# Side-chain changes in a minibinder against a CopG family regulator

The target was a CopG family transcriptional regulator from Bacillaceae.

Target sequence: MKIKQPNRKVRSDKKTRVNPSVDHDTHEKLKKLAVSCEMTKTMLAAEIIEMALNNESVINWFQSKYNTNDNYRVIPVKIQGRIMY

Starting minibinder sequence: GDDEDEAAALAAAANSSPAERRLKITSALLVAFAQIFPREVMKDMVKQNLGGDVSDDDADEIVTVLEQSIRDAPGGDLAVAHREFVDYLRSR

Backbone model:
């Protein structure tokens, strides 16, 4: 087709790459669990991040450990089954 | 190497039911998080991720078994802990 259709649906789930560096012990653990889960280490890492950042207790635990400025504190709230902040 | 491990994992995933994959993934996340978070956070994660009917007493038992699976794994091998924990959850 020679005419571009401006209204064609584009994939809405484009993912953003996050490039953390991890030490050897952490990397070995990620590899072993990924094989155990029958997935790639990159897929498992993404699942770990998603599950952690959608749990209110986890979010609050990180802030209780590391947050020293109330102006930066996030307040997770559950809206329609989703954790928002 | 890592590429061969990834290819094997993807092939195995194609042969698993969606429910089995969810069980394996959720269990692996709980094993990983138990390395970091205290028991009360882990109980909340269990209640959130293993179904809406998990009581506080059930969550307490499940986290106890999770901690035991990790503690009993030879050489701290998290893949072993994961397999044992998946087997436990299947048997509930």
């Amino acid at each position: 087709m020679k005419i571009k259709q401006p209204n064609r649906k584009v994939r809405s789930d484009k993912k953003t790459r996050v490039n953390p560096s991890v030490d050897h012990d952490t990397h070995e653990k990620l590899k072993k669990l990924a094989v155990s889960c029958e997935m790639t280490k990159t897929m498992l890492a993404a699942e770990i991040i998603e599950m952690a950042l959608n749990n209110e207790s986890v979010i609050n635990w990180f802030q209780s450990k590391y947050n020293t400025n109330d102006n930066y504190r996030v307040i997770p709230v559950k809206i329609q089954g989703r954790i928002m902040y | 190497g890592d590429d061969e491990d990834e290819a094997a994992a993807l092939a195995a995933a194609a042969n698993s039911s969606p429910a089995e994959r969810r069980l394996k993934i959720t269990s692996a996340l709980l094993v990983a998080f138990a390395q970091i978070f205290p028991r009360e956070v882990m109980k909340d994660m269990v209640k959130q991720n293993l179904g809406g009917d998990v009581s506080d007493d059930d969550a307490d038992e499940i986290v106890t078994v999770l901690e035991q699976s990790i503690r009993d794994a030879p050489g701290g091998d998290l893949a072993v802990a994961h397999r044992e924990f998946v087997d436990y959850l299947r048997s509930r």

All structures here were computed, so every effect on binding is a prediction drawn from them rather than a measurement.

1. F33L was predicted to be tolerated, ranking about level with the starting design, which stayed the current lead. In the binder's second helix, Phe33 had rested against target Ile48, Met51 and Ala52. The smaller leucine only grazed Ile48 and Ala52, suggesting that this hydrophobic patch did not strictly need an aromatic ring.

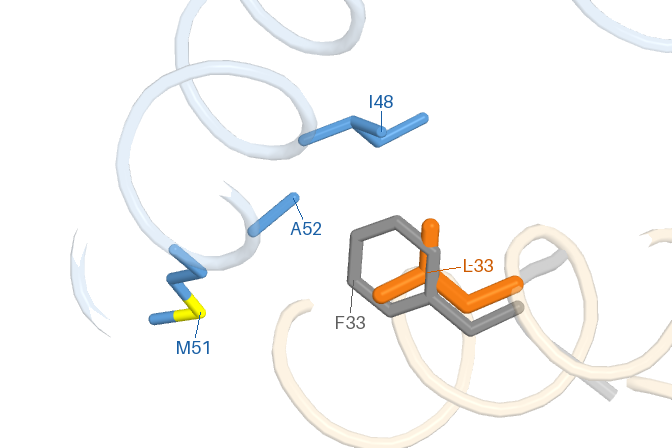
F33L beside target Ile48, Met51 and Ala52, with the old side chain in gray, the new one in orange and target residues in blue. These views use one predicted model apiece and draw its polar contacts as dashes; the text goes by what most predictions agree on, which may be fewer bonds.

2. The candidate with F37Y and L78Q ranked far worse than the current lead. The binder's loop residue Phe37 had nestled against target Val58, Trp61 and Phe62, while Leu78, in its fifth helix, met target Lys29 and Leu33. Both changes brought polar groups to largely greasy contacts, which may be why the binder could no longer be placed reliably. Either could have been responsible.

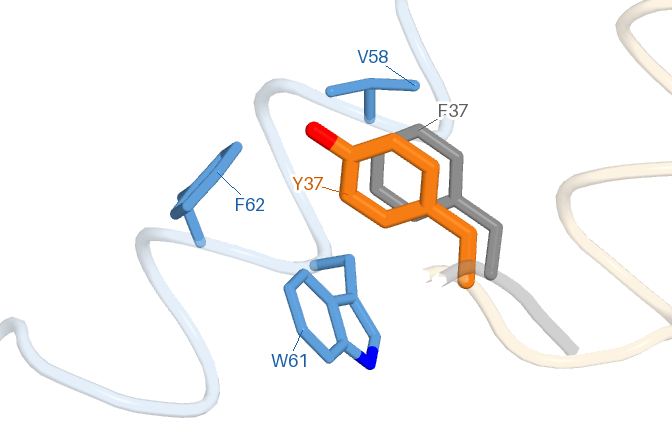
F37Y with target Val58, Trp61 and Phe62.

3. L10T left the ranking essentially unchanged and was not kept. Leu10, in the binder's first helix, had touched target Thr40, whereas the shorter threonine found no lasting partner. A hydrogen bond from binder Ser16 to target Glu38 also disappeared. Neither contact seemed to contribute much.

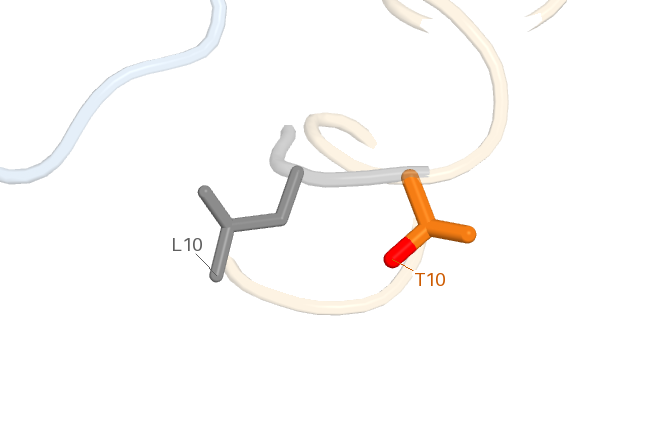
L10T, with the old binder overlaid on the new pose and no target residue near enough to draw.

4. Pairing F37Y with Q48E was expected to give a weaker binder. Gln48, in the binder's third helix, had hydrogen-bonded to target Asn55 and the backbone of target Asn54. Glutamate has a similar shape but carries a charge and lacks the amide's hydrogen-bond donor, while tyrosine again added a hydroxyl at a hydrophobic contact. No dependable bound arrangement emerged, so both explanations remained tentative.

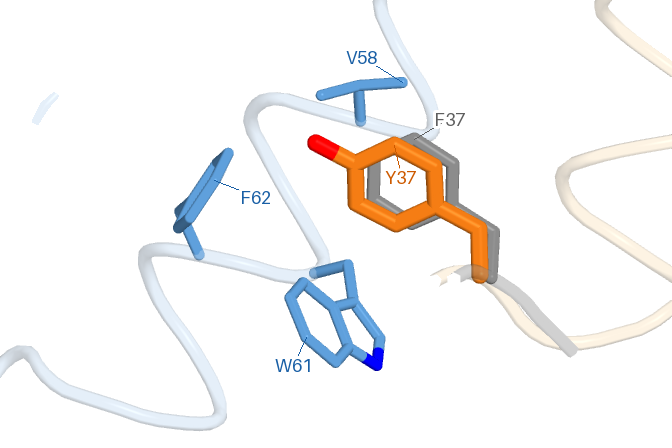
The F37Y change near target Val58, Trp61 and Phe62.

5. N15Q with L78I was predicted to be advantageous, and this candidate became the current lead. Position 15, in the binder's first helix, had no stable target contact before or after. Binder Ile78 kept leucine's contacts with target Lys29 and Leu33 and also reached Lys32, which gained a salt bridge to binder Asp77. Isoleucine branches closer to the backbone and may have fitted this spot more snugly, though this candidate alone could not separate the changes.

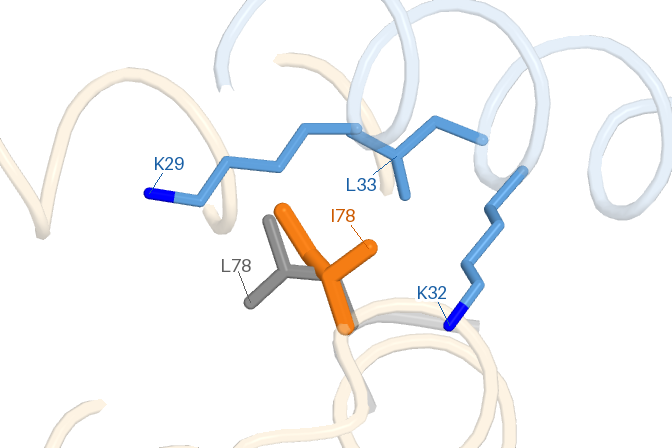
L78I alongside target Lys29, Lys32 and Leu33.

6. Q35Y and F37Y together ranked far worse than the new lead. Gln35, in the binder's second helix, had hydrogen-bonded to target Lys29, and a bulky tyrosine might not have reproduced that bond. The modeled complex was too uncertain to tell. This was the third such result for a candidate containing F37Y, which cast suspicion on a hydroxyl beside target Val58, Trp61 and Phe62, although another change had accompanied it each time.

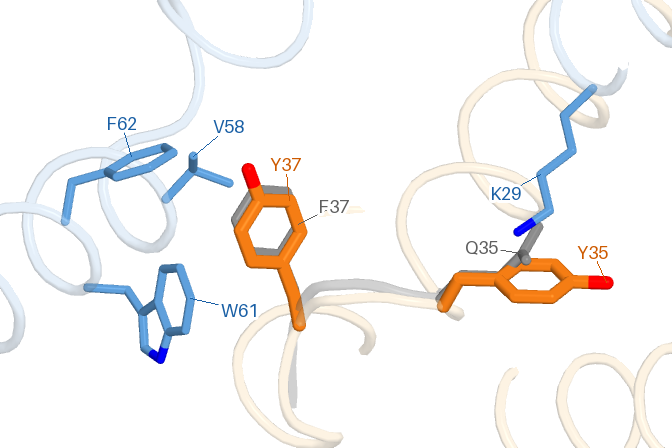
F37Y and Q35Y with target Lys29, Val58, Trp61 and Phe62.

7. A12V plus A28L was predicted to be severely damaging. Valine at binder position 12 kept alanine's contact with target Glu38. In the second helix, binder Leu28 extended beyond alanine's partner, target Leu33, to Cys37 and Leu44. Elsewhere, binder Met45, Ile78 and His82 lost their respective contacts with target Asn55, Lys32 and Leu33. The added bulk may have gained local packing at the expense of the wider fit.

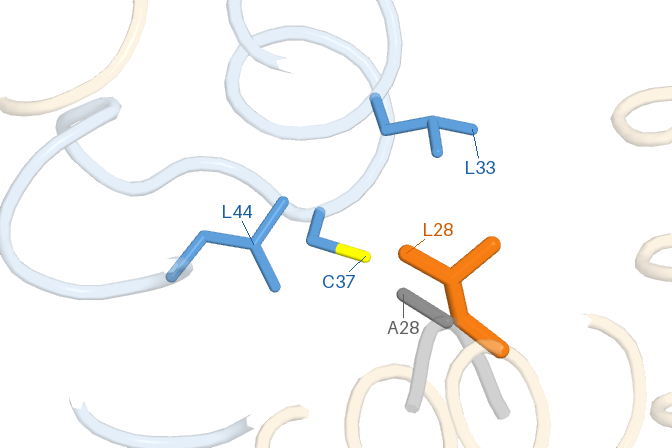
A28L among target Leu33, Cys37 and Leu44.

8. With L29M and I78Y, the candidate was expected to be a much weaker binder. In the binder's second helix, Met29 retained leucine's contacts with target Ile48 and Met51 but not Glu47, and binder Tyr78 no longer met target Lys32. A salt bridge appeared between binder Arg22 and target Glu47, but hydrogen bonds to target Glu38 and Asn55 were lost. The flexible methionine, the large ring or both may have unsettled the interface.

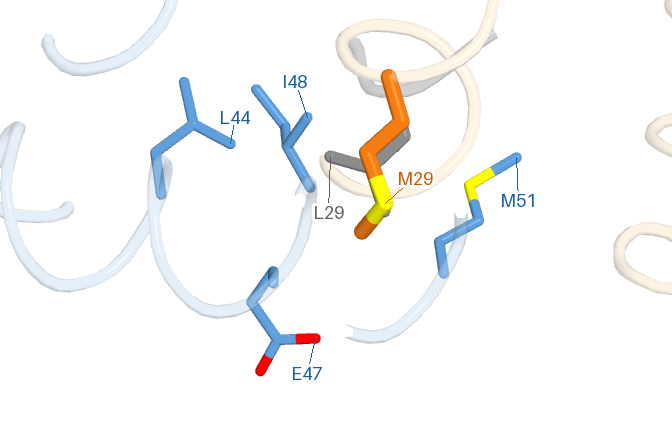
L29M with target Leu44, Glu47, Ile48 and Met51.

9. Combining I36V and P38K made the design rank far worse. Binder Ile36, at the end of the second helix, and Pro38, in the following loop, had both leaned on target Trp61. Valine kept that contact but lysine did not, and binder Val41 lost touch with target Val58 and Trp61. Trading a rigid proline for a flexible, charged residue plausibly loosened the loop, though the smaller valine may also have contributed.

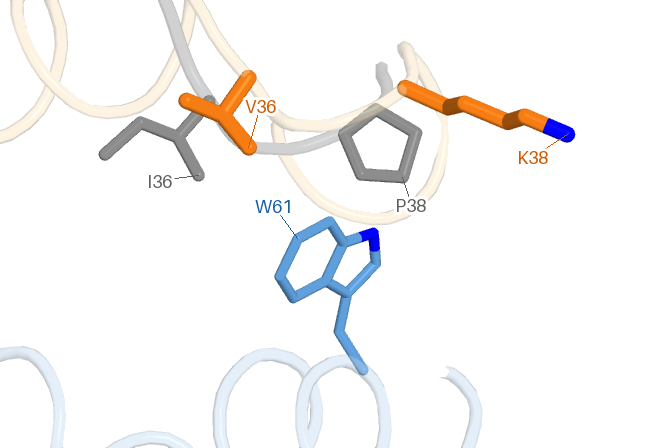
I36V and P38K around target Trp61.

10. I78L, a return to the starting residue, was predicted to be damaging. Where binder Ile78 had contacted target Lys29, Lys32 and Leu33, leucine merely brushed Leu33, and binder Met45 slipped away from target Asn55. Because binder Gln15 remained in place, this comparison pointed to isoleucine as the source of the gain in candidate 5.

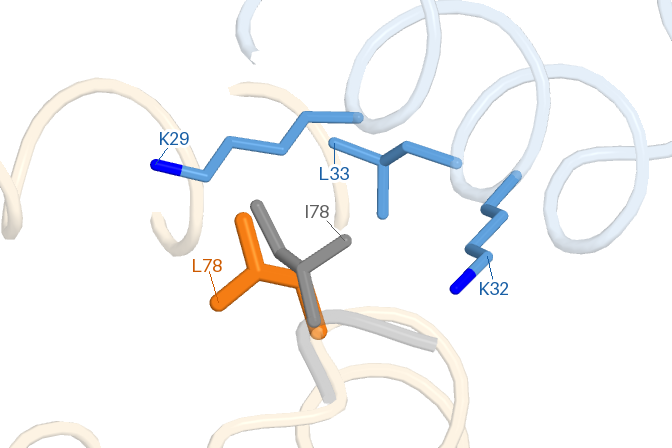
I78L next to target Lys29, Lys32 and Leu33.

11. L29A together with I78L ranked better, and both changes entered the current lead. Binder Ala29 touched only target Met51, giving up Glu47 and Ile48, while binder Leu78 lay against target Lys29 and Leu33. Since I78L alone had hurt, the benefit could be traced to L29A. The lost contacts did not explain it, but a small, helix-favoring alanine may have let the second helix settle more comfortably than leucine or methionine allowed.

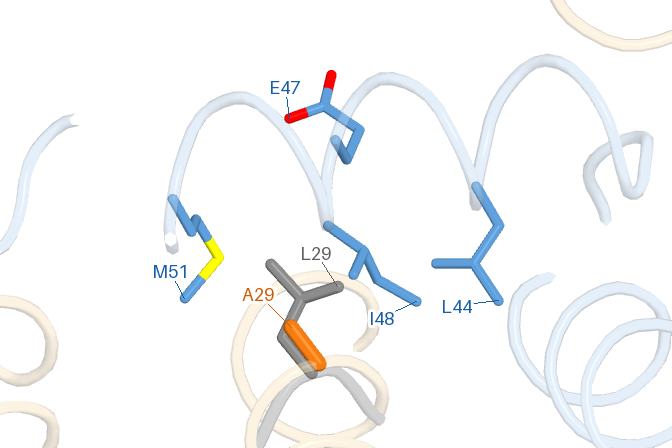
L29A facing target Leu44, Glu47, Ile48 and Met51.

12. F37Q with V41A was expected to make a far weaker binder than the current lead. Binder Phe37 had covered target Val58, Trp61 and Phe62, and Val41, in the binder's third helix, had met target Ser57, Val58 and Trp61. The candidate had no trustworthy bound position. A polar glutamine and a short alanine probably removed too much nonpolar surface from the same patch.

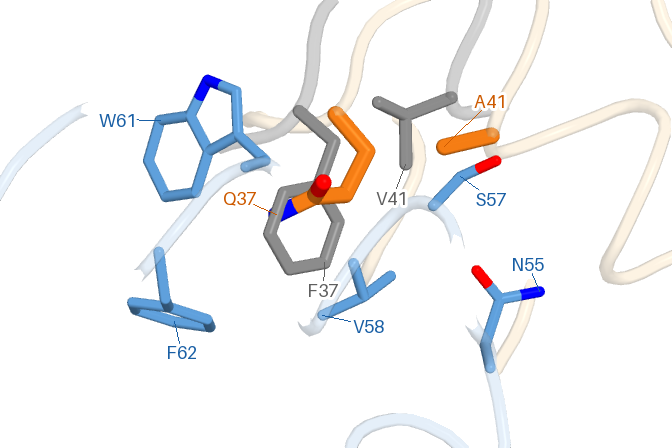
F37Q and V41A with target Asn55, Ser57, Val58, Trp61 and Phe62.

13. The combination of F33L and V41F ranked far worse. Binder Leu33 held on to target Ile48 and Met51, and binder Phe41 touched the same residues that valine had. However, binder Ile36 and Pro38 both lost target Trp61, and binder Asp44 lost its hydrogen bond to target Asn55. One reading is that the large ring at position 41 crowded its neighbors off the target.

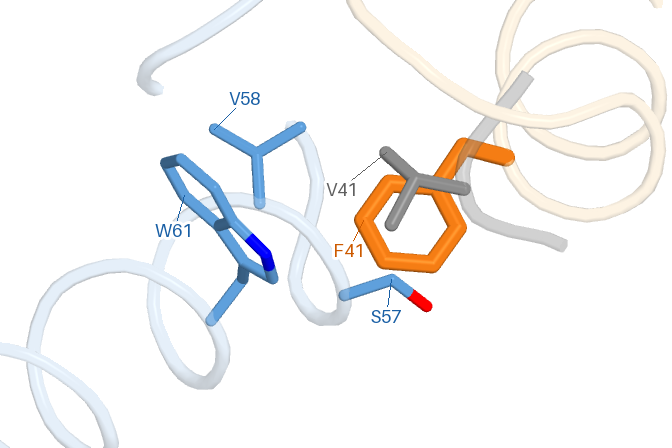
V41F beside target Ser57, Val58 and Trp61.

14. F33L alone was predicted to be tolerated, with no clear gain, so the current lead kept phenylalanine. Leucine contacted target Ile48 and Ala52 but not Met51. Binder Ala29 and Leu30 picked up target Ile48 and Met51, respectively, perhaps compensating for the missing ring. This implicated V41F, alone or in combination, in the previous candidate's drop.

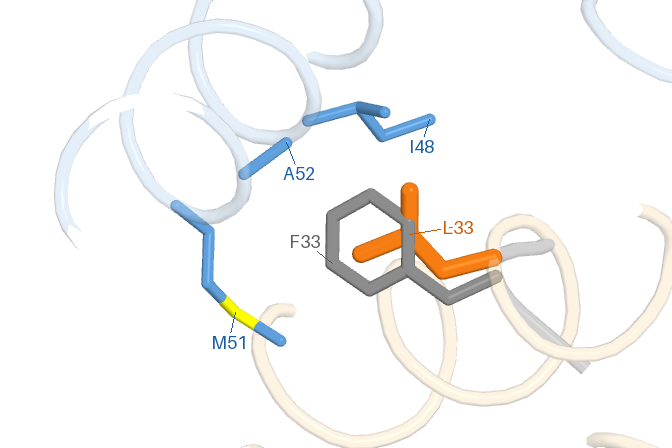
F33L with target Ile48, Met51 and Ala52.

15. The S16E candidate was expected to be a stronger binder and became the current lead. In the previous lead, the binder's loop residue Ser16 had no persistent target contact. Glutamate sat near the similarly charged target Glu38, which by itself should be unfavorable. The benefit may have been indirect: binder Arg21 gained hydrogen bonds to the backbone of target Cys37 and Glu38, and binder Lys24 settled against that cysteine.

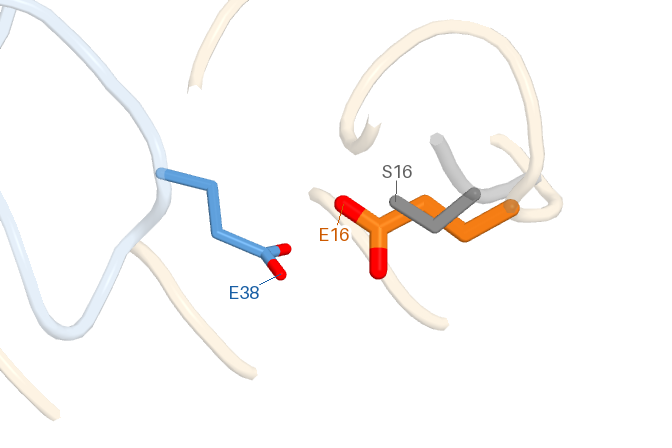
S16E near target Glu38.

16. D44E ranked about the same and was not carried forward. In the binder's third helix, Asp44 had hydrogen-bonded to target Asn55 and Ser57. The longer glutamate preserved the charge and still touched Ser57, but made neither bond. Binder Arg22 also lost its salt bridge to target Glu47, while binder Glu16 was no longer close to target Glu38. These effects may have been small or may have offset one another.

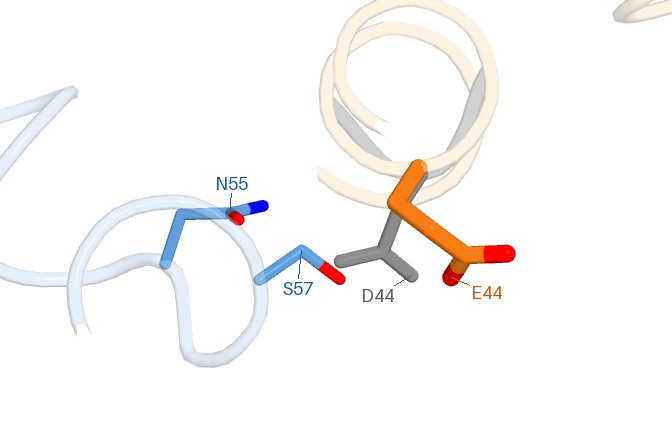
D44E alongside target Asn55 and Ser57.

17. A32H and V41D were predicted to be highly damaging as a pair. Ala32, in the binder's second helix, had made only glancing contact with target Leu33 and Ile48, and histidine was a larger, more polar replacement. Aspartate put a charge where binder Val41 had met target Val58 and Trp61, and burying a charge is usually costly. With no credible model of the complex, neither change could be singled out.

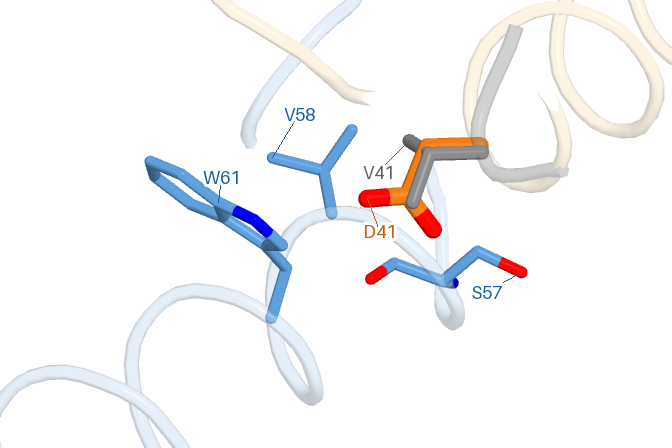
V41D with target Ser57, Val58 and Trp61, the candidate overlaid on the earlier design's pose.

18. V41A with H82R ranked far worse. Binder Ala41 only skimmed target Ser57 and lost Val58 and Trp61. In the binder's fifth helix, Arg82 kept histidine's hydrogen bond to target Ser36, added one to its backbone and exchanged contact with target Leu33 for Cys37. Meanwhile, binder Arg21 lost its bonds to the target backbone. Thinner hydrophobic packing, disruption by the long arginine or both could have accounted for the decline.

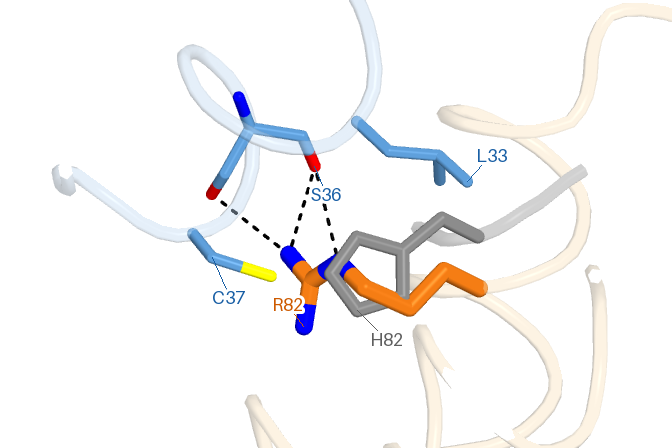
H82R with target Leu33, Ser36 and Cys37.

19. Q35R plus N49Y was predicted to be tolerated, leaving the ranking about level and the current lead in place. In the binder's third helix, Tyr49 kept asparagine's contact with target Met51 and added a hydrogen bond to its backbone. Binder Arg35 placed a positive charge near target Lys29, which glutamine had scarcely touched, and the salt bridge from binder Arg22 to target Glu47 disappeared. Gains and losses may have canceled out.

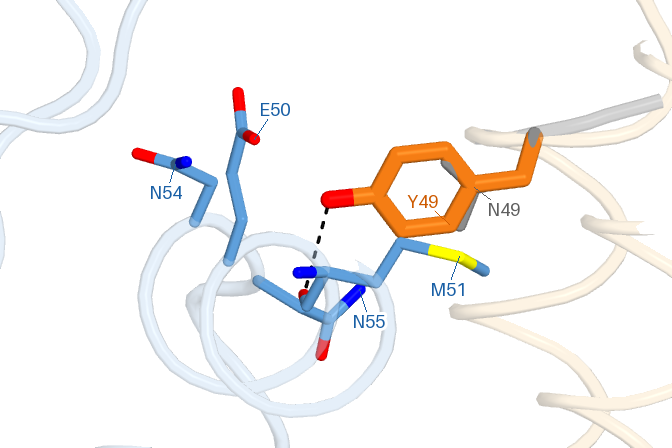
N49Y among target Glu50, Met51, Asn54 and Asn55.

The best design overall was candidate 15, which ranked far better than the start and had a confidently predicted interface. It carried N15Q, S16E and L29A, with position 78 back at its original leucine.

Final sequence: GDDEDEAAALAAAAQESPAERRLKITSAALVAFAQIFPREVMKDMVKQNLGGDVSDDDADEIVTVLEQSIRDAPGGDLAVAHREFVDYLRSR

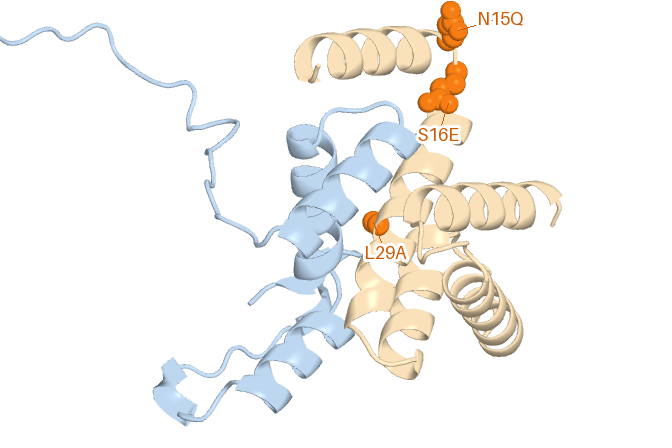
The final complex, with the target in pale blue, the binder in pale orange and side chains that differ from the start as orange spheres.

Above all, the predictions favored a close, nonpolar fit around target Val58, Trp61 and Phe62, supplied by binder Ile36, Phe37, Pro38 and Val41. Every candidate that altered this group ranked worse, although each carried two changes. The pattern argued against polar groups at position 37, against losing the loop's proline, and against making position 41 smaller, bulkier or charged.

Against target Ile48, Met51 and Ala52, the models favored a small alanine at binder position 29 and accepted phenylalanine or leucine at 33. Near target Lys29 and Leu33, they favored a branched hydrophobic residue at binder position 78. Isoleucine beat leucine in direct comparison but was never tried alongside Ala29. Candidates that enlarged binder Ala28 or Ala32 fared poorly, again with accompanying changes.

Around these patches, the favored design used polar side chains: binder Arg21 bonded to the backbone of target Cys37 and Glu38, binder Gln48 to target Asn54 and Asn55, and binder His82 to target Ser36. Glutamate was favored over serine at binder position 16, and either acidic residue served at 44. The main thing to avoid was extra bulk that gained a local contact while disturbing the predicted packing around it.